# An antibody Fv against an acidic ankyrin repeat surface

The site on this ankyrin repeat domain-containing protein posed a problem of mixed chemistry. Its helices were crowded with glutamates, which are costly to bury without a counter-charge or hydrogen bond donor. Between them lay leucines and a valine that offered nonpolar surface, and glycines that left the backbone accessible.

Target sequence: MTDSDLTGLRERAANGDSDAIDELVELAGERGDLAELRRLSDGGSATATDQLIELAGELGDMAELRRLSDDGNATATDQLIELATEKGDLGELRRLADGGNVTAAEQLAELAE

Starting Fv: VH: QVQLQESGPGLVKPSETLSLTCTVSGFPINNNVWHWVRQAPGKGLEWLGVIRPNNATKYNTPFTSRLTISVDTSKNQFSLKLSSVTAADTAVYYCARSNFRAFDHWGQGTLVTVSS VL: EIVLTQSPDFQSVTPKEKVTITCRASQSVSSKLHWYQQKPDQSPKLLIKHTSKLHSGIPSRFSGSGSGTDFTLTINSLEAEDAATYYCQQSRSAESTFGQGTKLEIK

Here is the predicted structure of the unmutated complex.
């Protein structure tokens, strides 16, 4: 994919072409480009927001998930807990549990045993 | 045009370590998510593990004590080591890339036989 | 562990007919269910991702549907080249799992 091809896709996406948006999302995943998904998400695409969370979870990007979790996104919070549990990140789990998250508290108790 | 190719010994003795390398071409290995999947003869597909950017790994639970996946960015390769093998580890081993957690690129597969 | 059970294990099929294969998950996988085709002595090939999205380059006779625990792969007008083994894969968990496979053979 060339830079001029991306420009064409972005123009179509800005005009609401759902096929262009889907193609940009696919390319972002292929390239690991969370910034592109974030841009589309900030532009109001619920699809891009869902894909941003899924890609961030797949890449293990806890900072991106934390940002979305702090904004109230429940799916991002679930992904963040899963990754924190995988890594044994007691600090992240404790932060979420202190904020009232029951699942994080349960995982924290289990890992501390 | 992304291509993955497995390489390594086709025969491994019981109790030794199975070691495979996947060479990735046409695509940089960094900022991507890489998997190993195996298939015993006449059987289905079995996911073994994943390595993410910054070398974060997750292994299928039965393999946690025996499996290591690692990346060599300078060679654009990632690798599998499975220790203490038995005949049950005889399989075709595939490397794969995921995109949104679906496996969209696969290597050709390499048969590894565990036999005395 | 999320177990995926496919039905049928084996089906003898006639060209141009509609074929359905089911995949049942032991717990909800939401929409995180993908389908693969594997021909003898070949690598698996991604067909359908995220329940119903056709992967690039895959013929439109393939489609997917379902949600939660019950999913279906459909081949609307079977061609001889579609004789293969088909696998579902869930990615709801980081520990991904596959169904046991469904083998389609041309009658």
């Amino acid at each position: 994919m060339t830079d001029s091809d991306l420009t064409g896709l972005r123009e179509r996406a800005a005009n609401g072409d759902s096929d262009a948006i889907d193609e940009l999302v696919e390319l972002a995943g292929e390239r690991g480009d969370l910034a592109e998904l974030r841009r589309l998400s900030d532009g109001g695409s619920a699809t891009a927001t869902d894909q941003l969370i899924e890609l961030a979870g797949e890449l293990g990007d806890m900072a991106e998930l934390r940002r979305l979790s702090d904004d109230g996104n429940a799916t991002a919070t679930d992904q963040l807990i899963e990754l924190a549990t995988e890594k044994g990140d007691l600090g992240e789990l404790r932060r979420l549990a202190d904020g009232g998250n029951v699942t994080a508290a349960e995982q924290l108790a289990e890992l501390a045993e | 045009q992304v291509q993955l190719q497995e390489s390594g010994p086709g025969l491994v003795k019981p109790s030794e370590t199975l070691s495979l390398t996947c060479t990735v071409s046409g695509f940089p290995i960094n900022n991507n998510v890489w998997h190993w999947v195996r298939q015993a003869p006449g059987k289905g597909l079995e996911w073994l593990g994943v390595i993410r950017p910054n070398n974060a790994t997750k292994y299928n639970t039965p393999f946690t004590s025996r499996l290591t996946i690692s990346v060599d960015t300078s060679k654009n390769q990632f690798s599998l080591k499975l220790s203490s093998v038995t005949a049950a580890d005889t399989a075709v081993y595939y490397c794969a890339r995921s995109n949104f957690r679906a496996f969209d690129h696969w290597g050709q597969g390499t048969l590894v036989t565990v036999s005395s | 562990e999320i177990v995926l059970t496919q039905s049928p294990d084996f089906q003898s099929v006639t060209p141009k007919e509609k074929v359905t294969i089911t995949c049942r998950a032991s717990q909800s996988v939401s929409s995180k269910l993908h389908w693969y085709q594997q021909k003898p002595d070949q690598s698996p090939k991604l067909l359908i991702k995220h329940t119903s999205k056709l992967h690039s380059g895959i013929p439109s006779r393939f489609s997917g549907s379902g949600s939660g625990t019950d999913f279906t792969l459909t081949i609307n007008s079977l061609e001889a080249e579609d004789a293969a083994t088909y696998y579902c894969q869930q990615s709801r968990s980081a520990e991904s799992t596959f169904g046991q496979g469904t083998k389609l053979e041309i009658k």

All structures and binding effects described here were predicted by computation, and none was measured. Binder residues carry H: or L: for the heavy or light chain, and target residues have no prefix. Numbering is sequential along each chain rather than following an antibody scheme. Each mutant was made from, and compared with, the working design, meaning the best one up to that point.

## The light chain loops

L:K32Y/L:A94T was predicted to leave binding about the same. L:K32 had formed a salt bridge with E54, whereas the tyrosine hydrogen-bonded to that glutamate and lay against it. L:T94 exchanged the alanine's backbone hydrogen bond to E82 for a hydrogen bond and packing with E86. Elsewhere, L:R92 gained a salt bridge to E82 while L:K49 lost its bridge to E26. These trades apparently cancelled, and the starting design was kept.

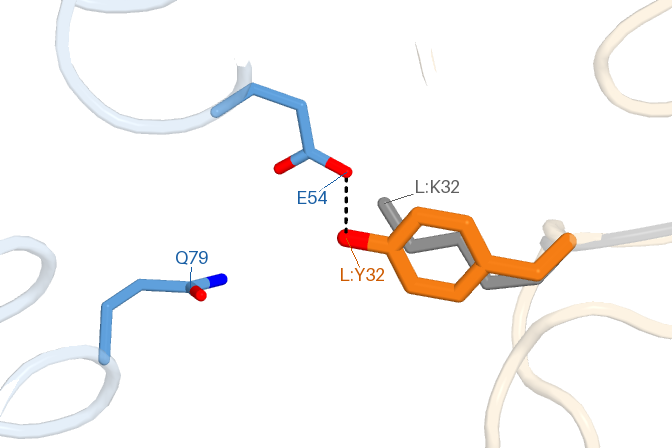
L:K32Y beside E54 and Q79, with the old side chain in gray, the new one in orange and target residues in blue. Only one of the repeated predictions is pictured each time, with dashes for its possible hydrogen bonds; the text counts only contacts that most of the models share.

## CDR-H2 and CDR-H3 along the acidic helices

H:R52G/H:N99D was predicted to impair binding severely. In CDR-H2, H:R52 had paired with E86, hydrogen-bonded to the E58 backbone and rested on L59, while H:N99 in CDR-H3 had lain against G29. The mutant could not be placed reliably on the target and was dropped. Removing a positive charge and adding a negative one probably suited this acidic surface poorly.

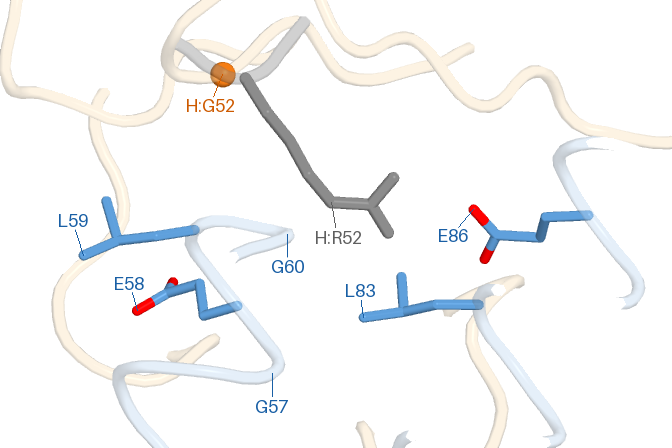
H:R52G overlaid on the earlier pose, near E58, L59 and E86.

Combining H:R52G/L:K32Y also greatly impaired predicted binding and left the pose uncertain. It removed the side chains that had formed salt bridges with E86 and E54. Because L:K32Y had been tolerated alongside L:A94T, suspicion fell on the glycine, although this pair did not isolate it.

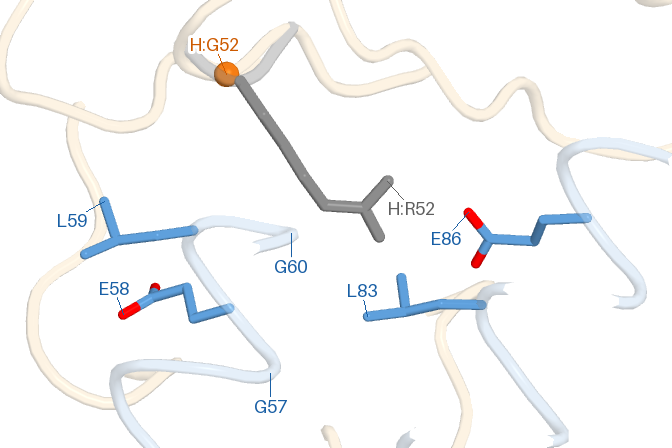
H:R52G from the H:R52G/L:K32Y mutant, laid onto the earlier pose beside E58, L59, L83 and E86.

H:P53L/H:K58R was predicted to improve binding. H:P53 had only rested against L59, whereas the leucine also reached D61 and formed a backbone-to-backbone hydrogen bond with L59. Proline lacks an amide hydrogen, so replacing it may have enabled that bond. H:R58 turned the lysine's simple contact with E86 into a salt bridge. Meanwhile, H:N99 traded packing on G29 for hydrogen bonds to the G29 and E30 backbone, H:R52 lost its bond to the E58 backbone, and H:F100 left V25. Both mutations entered the working design, with their separate contributions unknown.

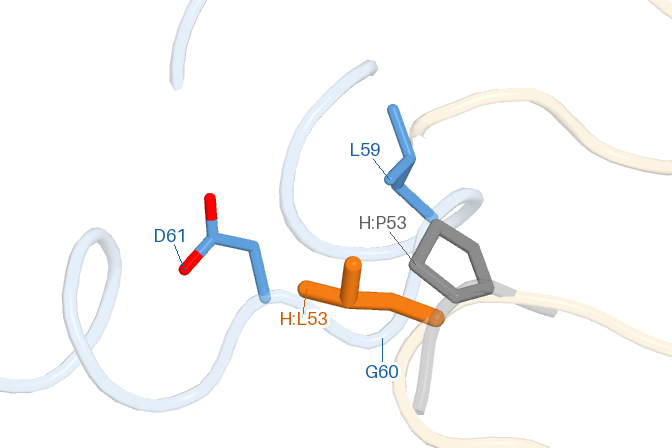
H:P53L next to L59, G60 and D61, with the old binder laid onto the new pose.

On its own, H:R52G was predicted to impair binding sharply, and no dependable complex emerged. The arginine had still been covering L59 and pairing with E86, neither of which glycine has a side chain to do. This mutant isolated the cost: even with H:R58 available to E86, the design depended on H:R52. Added loop flexibility may also have contributed.

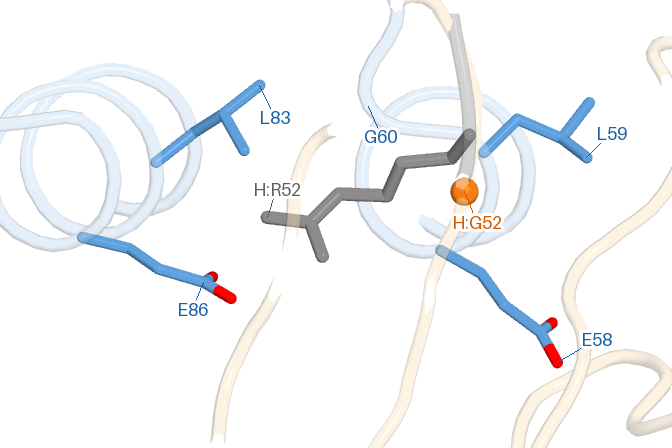
H:R52G with E58, L59, G60, L83 and E86.

H:R97F, at the base of CDR-H3, heavily impaired predicted binding. In the working design the arginine only grazed R31 and G32, so its contacts did not explain why the mutant had no reliable pose. Its charge, or a role in shaping the loop, may have mattered. The arginine stayed.

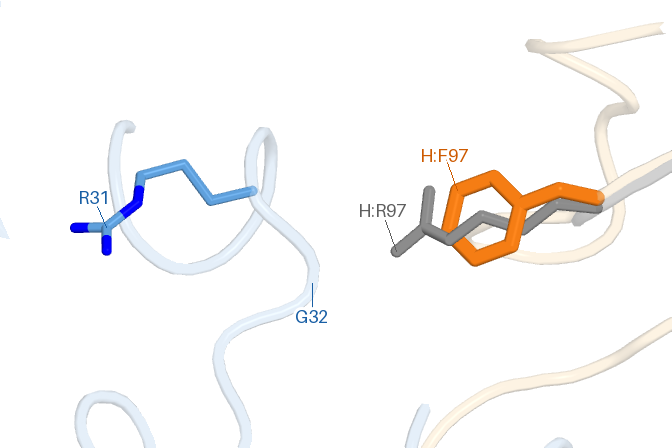
H:R97F overlaid on the earlier pose, near R31 and G32.

For H:T57K/H:F100H, the prediction was a large impairment of binding, with the complex left unresolved. H:T57 had merely brushed E86, but H:F100 had nestled among G29, Q51, E54 and L55 while its backbone bonded to E58. A smaller, more polar ring at that spot seemed the likelier cause, though the lysine could not be cleared.

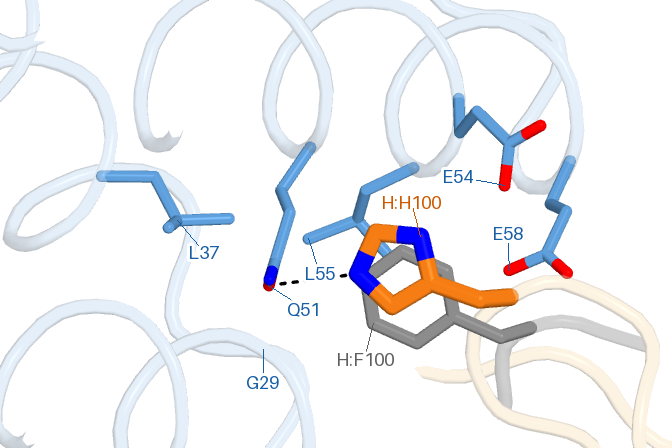
H:F100H among G29, L37, Q51, E54, L55 and E58.

H:A56F was predicted to improve binding. The alanine had scarcely reached K87, while the phenyl ring spread over L83, E86 and K87. Glutamate and lysine have nonpolar stems beneath their charged tips, and together with the leucine these plausibly made a shelf for the ring. H:F56 was carried forward.

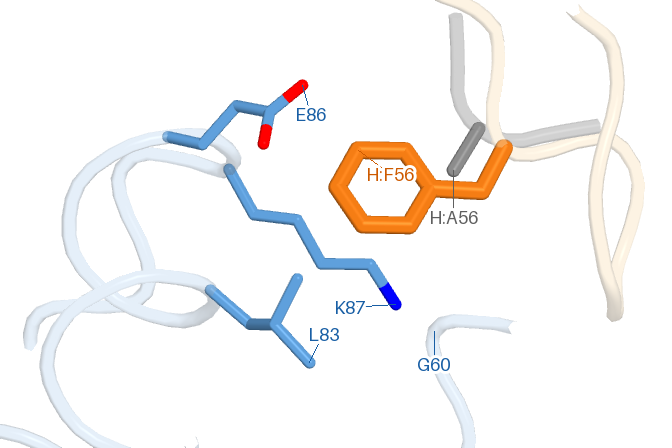
H:A56F beside G60, L83, E86 and K87.

## CDR-H3 and the surface around G29 and E58

H:R58K/H:N99T was predicted to impair binding. The lysine made only slight contact with E86, where arginine had formed a salt bridge. The threonine skimmed G29, E30, G32 and E58 without the asparagine's hydrogen bonds to the target backbone. A new salt bridge from L:K49 to E30 apparently did not make up for these losses, and neither mutation was kept.

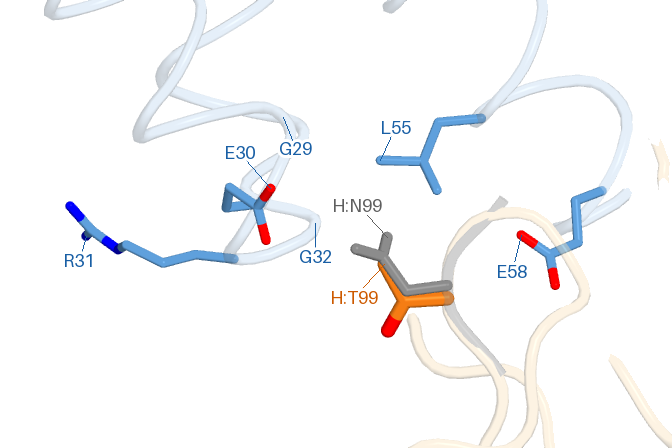
H:N99T near G29, E30, G32 and E58.

Taken alone, H:N99Y strongly impaired predicted binding. The asparagine had bonded to the backbone of G29 and E30; the tyrosine bonded to that of E26 and E30 and lay across G29 and E30. H:F27 gained contact with R31, while H:F100 lost G29. These exchanges did not readily explain so large a setback, and the working design was unchanged.

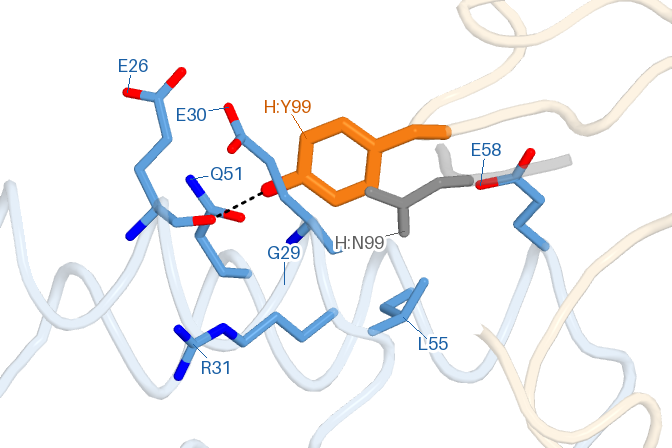
H:N99Y with E26, G29, E30, R31 and L55.

H:S98Y was predicted to impair binding substantially. The serine had hydrogen-bonded to E58, but the tyrosine only pressed against it, and the salt bridge between L:K32 and E54 disappeared. Both side chains carry a hydroxyl, yet tyrosine holds it much farther out, probably too far to serve the same glutamate.

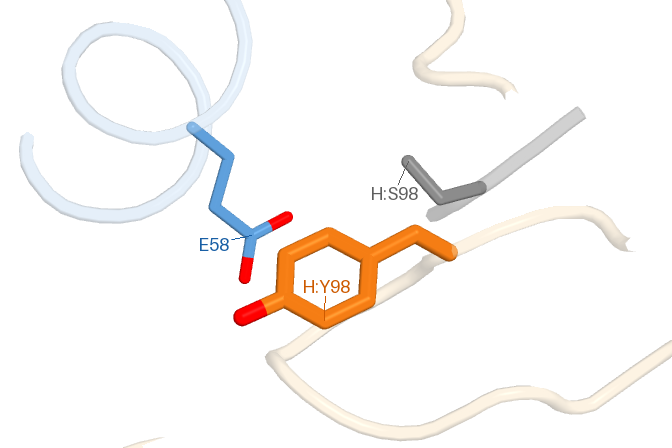
H:S98Y beside E58.

With H:L53K/H:N99K, modelled binding was greatly impaired and no trustworthy pose remained. H:L53 had engaged L59 and D61, and H:N99 the backbone of G29 and E30. The extra positive charge might have seemed suited to an acidic target, but it apparently could not replace the local fit at one or both positions.

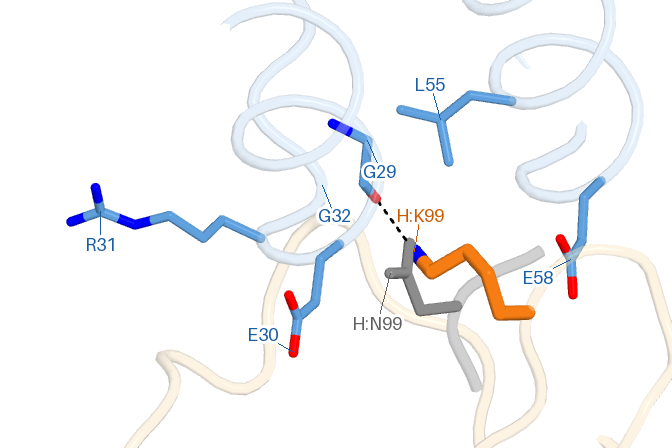
H:N99K near G29, E30, G32, L55 and E58.

H:I29V/H:N99Y was predicted to improve binding, and the pair joined the working design. Neither isoleucine nor valine at H:29 touched the target steadily. In place of the asparagine's bonds to G29 and E30, the tyrosine now bonded to the backbone of V25 and G29 and settled against V25, G29, L34 and L55. H:F27 gained contact with G32 and L:K53 formed a salt bridge with E26, while H:F100 again lost G29.

This mutant differed from H:N99Y alone only by H:I29V, yet the ring occupied a more hydrophobic spot. The smaller CDR-H1 residue may have let the loops shift to accommodate it, although H:I29V was never tested by itself.

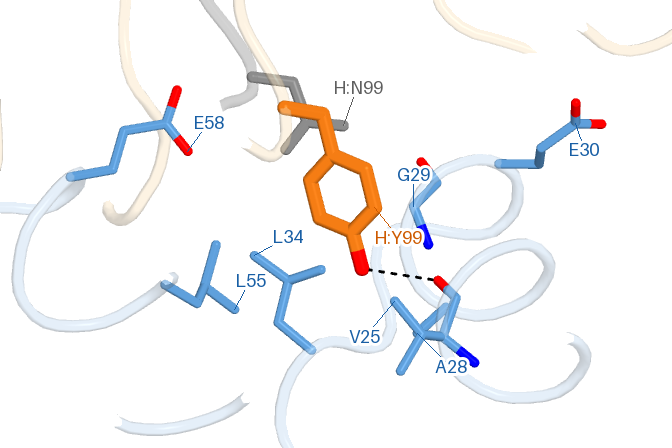
H:N99Y in the H:I29V/H:N99Y mutant, with V25, G29, L34 and L55.

## The heavy chain loops and their supports

H:F103M was predicted to impair binding severely. The phenylalanine had made no lasting contact with the target, so lost contacts could not account for the mutant's uncertain placement. This position at the end of CDR-H3 commonly packs between the heavy and light domains, and a flexible methionine may have supported the loop less well.

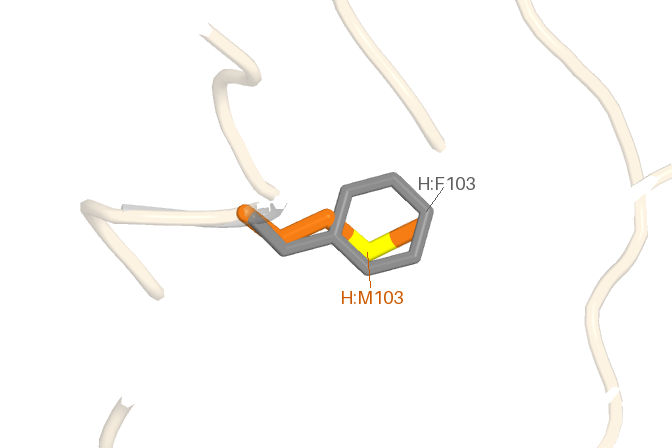
H:F103M overlaid on the earlier pose, with no target residue close enough to be drawn.

In CDR-H1, H:F27L/H:V33K greatly impaired predicted binding, leaving no credible complex. H:F27 had rested on G32, and H:V33 on E58 and L59. A long, charged lysine may not have fitted where the compact valine sat, even next to a glutamate, but the loss of the aromatic ring could also have contributed.

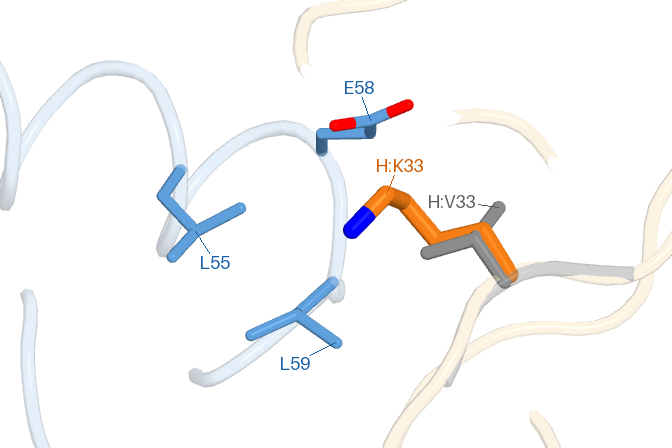
H:V33K overlaid on the earlier pose, near L55, E58 and L59.

H:F56S/H:T57R was predicted to impair binding by a wide margin, and its pose could not be established. Serine removed the ring that had covered G60, L83, E86 and K87, while arginine replaced a threonine at the fringe of E86. The earlier gain from H:A56F pointed to the missing ring. However, both mutants with a long cation at H:57 had fared badly, so either mutation could have been responsible.

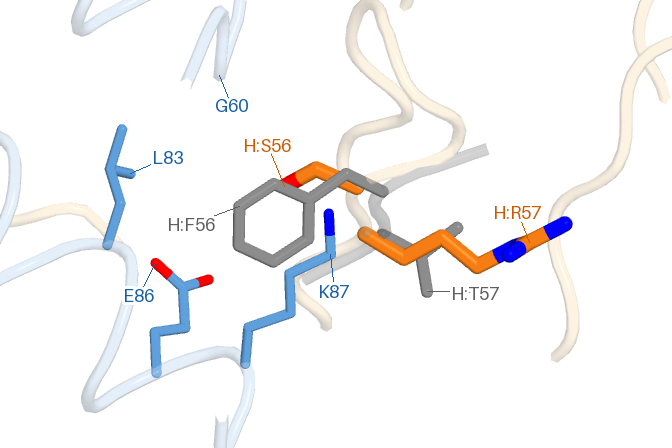
H:F56S/H:T57R overlaid on the earlier pose, beside G60, L83, E86 and K87.

H:F56Y/H:Y99L impaired predicted binding. H:Y56 hydrogen-bonded to K87 and lay against it, but no longer covered G60, L83 or E86. H:L99 sat on E30 and G32, giving up the tyrosine's hydrophobic patch and its bonds to the target backbone. H:F100 regained G29 but lost V25, H:F27 lost G32, and H:R97 lost a hydrogen bond to the G29 backbone. Poorer nonpolar burial at either mutated site could have explained the decline, and the pair was set aside.

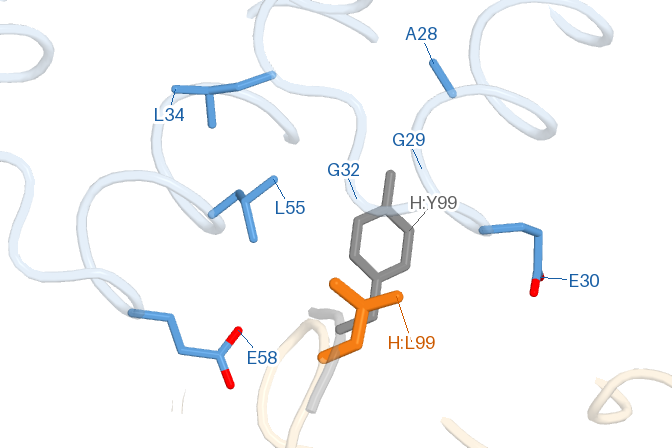
H:Y99L with G29, E30, G32, L34 and L55.

## The whole interface

The best design carried H:I29V/H:P53L/H:A56F/H:K58R/H:N99Y with an unchanged light chain. It was predicted to bind far better than the starting Fv, and its interface was modelled with confidence.

Final Fv: VH: QVQLQESGPGLVKPSETLSLTCTVSGFPVNNNVWHWVRQAPGKGLEWLGVIRLNNFTRYNTPFTSRLTISVDTSKNQFSLKLSSVTAADTAVYYCARSYFRAFDHWGQGTLVTVSS VL: EIVLTQSPDFQSVTPKEKVTITCRASQSVSSKLHWYQQKPDQSPKLLIKHTSKLHSGIPSRFSGSGSGTDFTLTINSLEAEDAATYYCQQSRSAESTFGQGTKLEIK

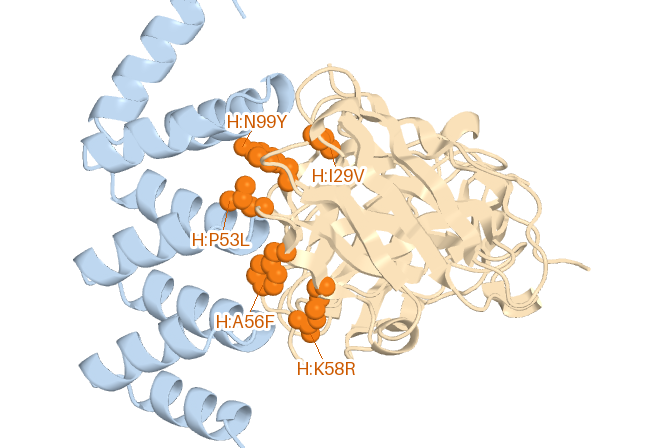
The final complex, with the target in pale blue, the binder in pale orange and side chains that differ from the start as orange spheres.

The predictions favored positive charges placed against particular glutamates: H:R52 and H:R58 at E86, with L:K32 at E54 and L:K49 and L:K53 at E26. Of these, H:R52 had the clearest support, while L:K32 appeared replaceable by tyrosine. Around E58 and L59, they favored a small hydrogen-bonding serine at H:98, a compact valine at H:33, leucine at H:53, and backbone hydrogen bonds from H:F100 and H:R101.

Aromatic rings suited the nonpolar patches: H:F56 by L83, H:F100 by L55, and H:Y99 by V25 and L34, the last only in the company of H:V29. The predictions argued against stripping the side chain from H:52, putting a bulky ring at H:98, and replacing H:R97 or H:F103 merely because they made little contact. Less directly, the paired mutations argued against more polar residues at H:56 or H:100, and against adding positive charge without regard to fit.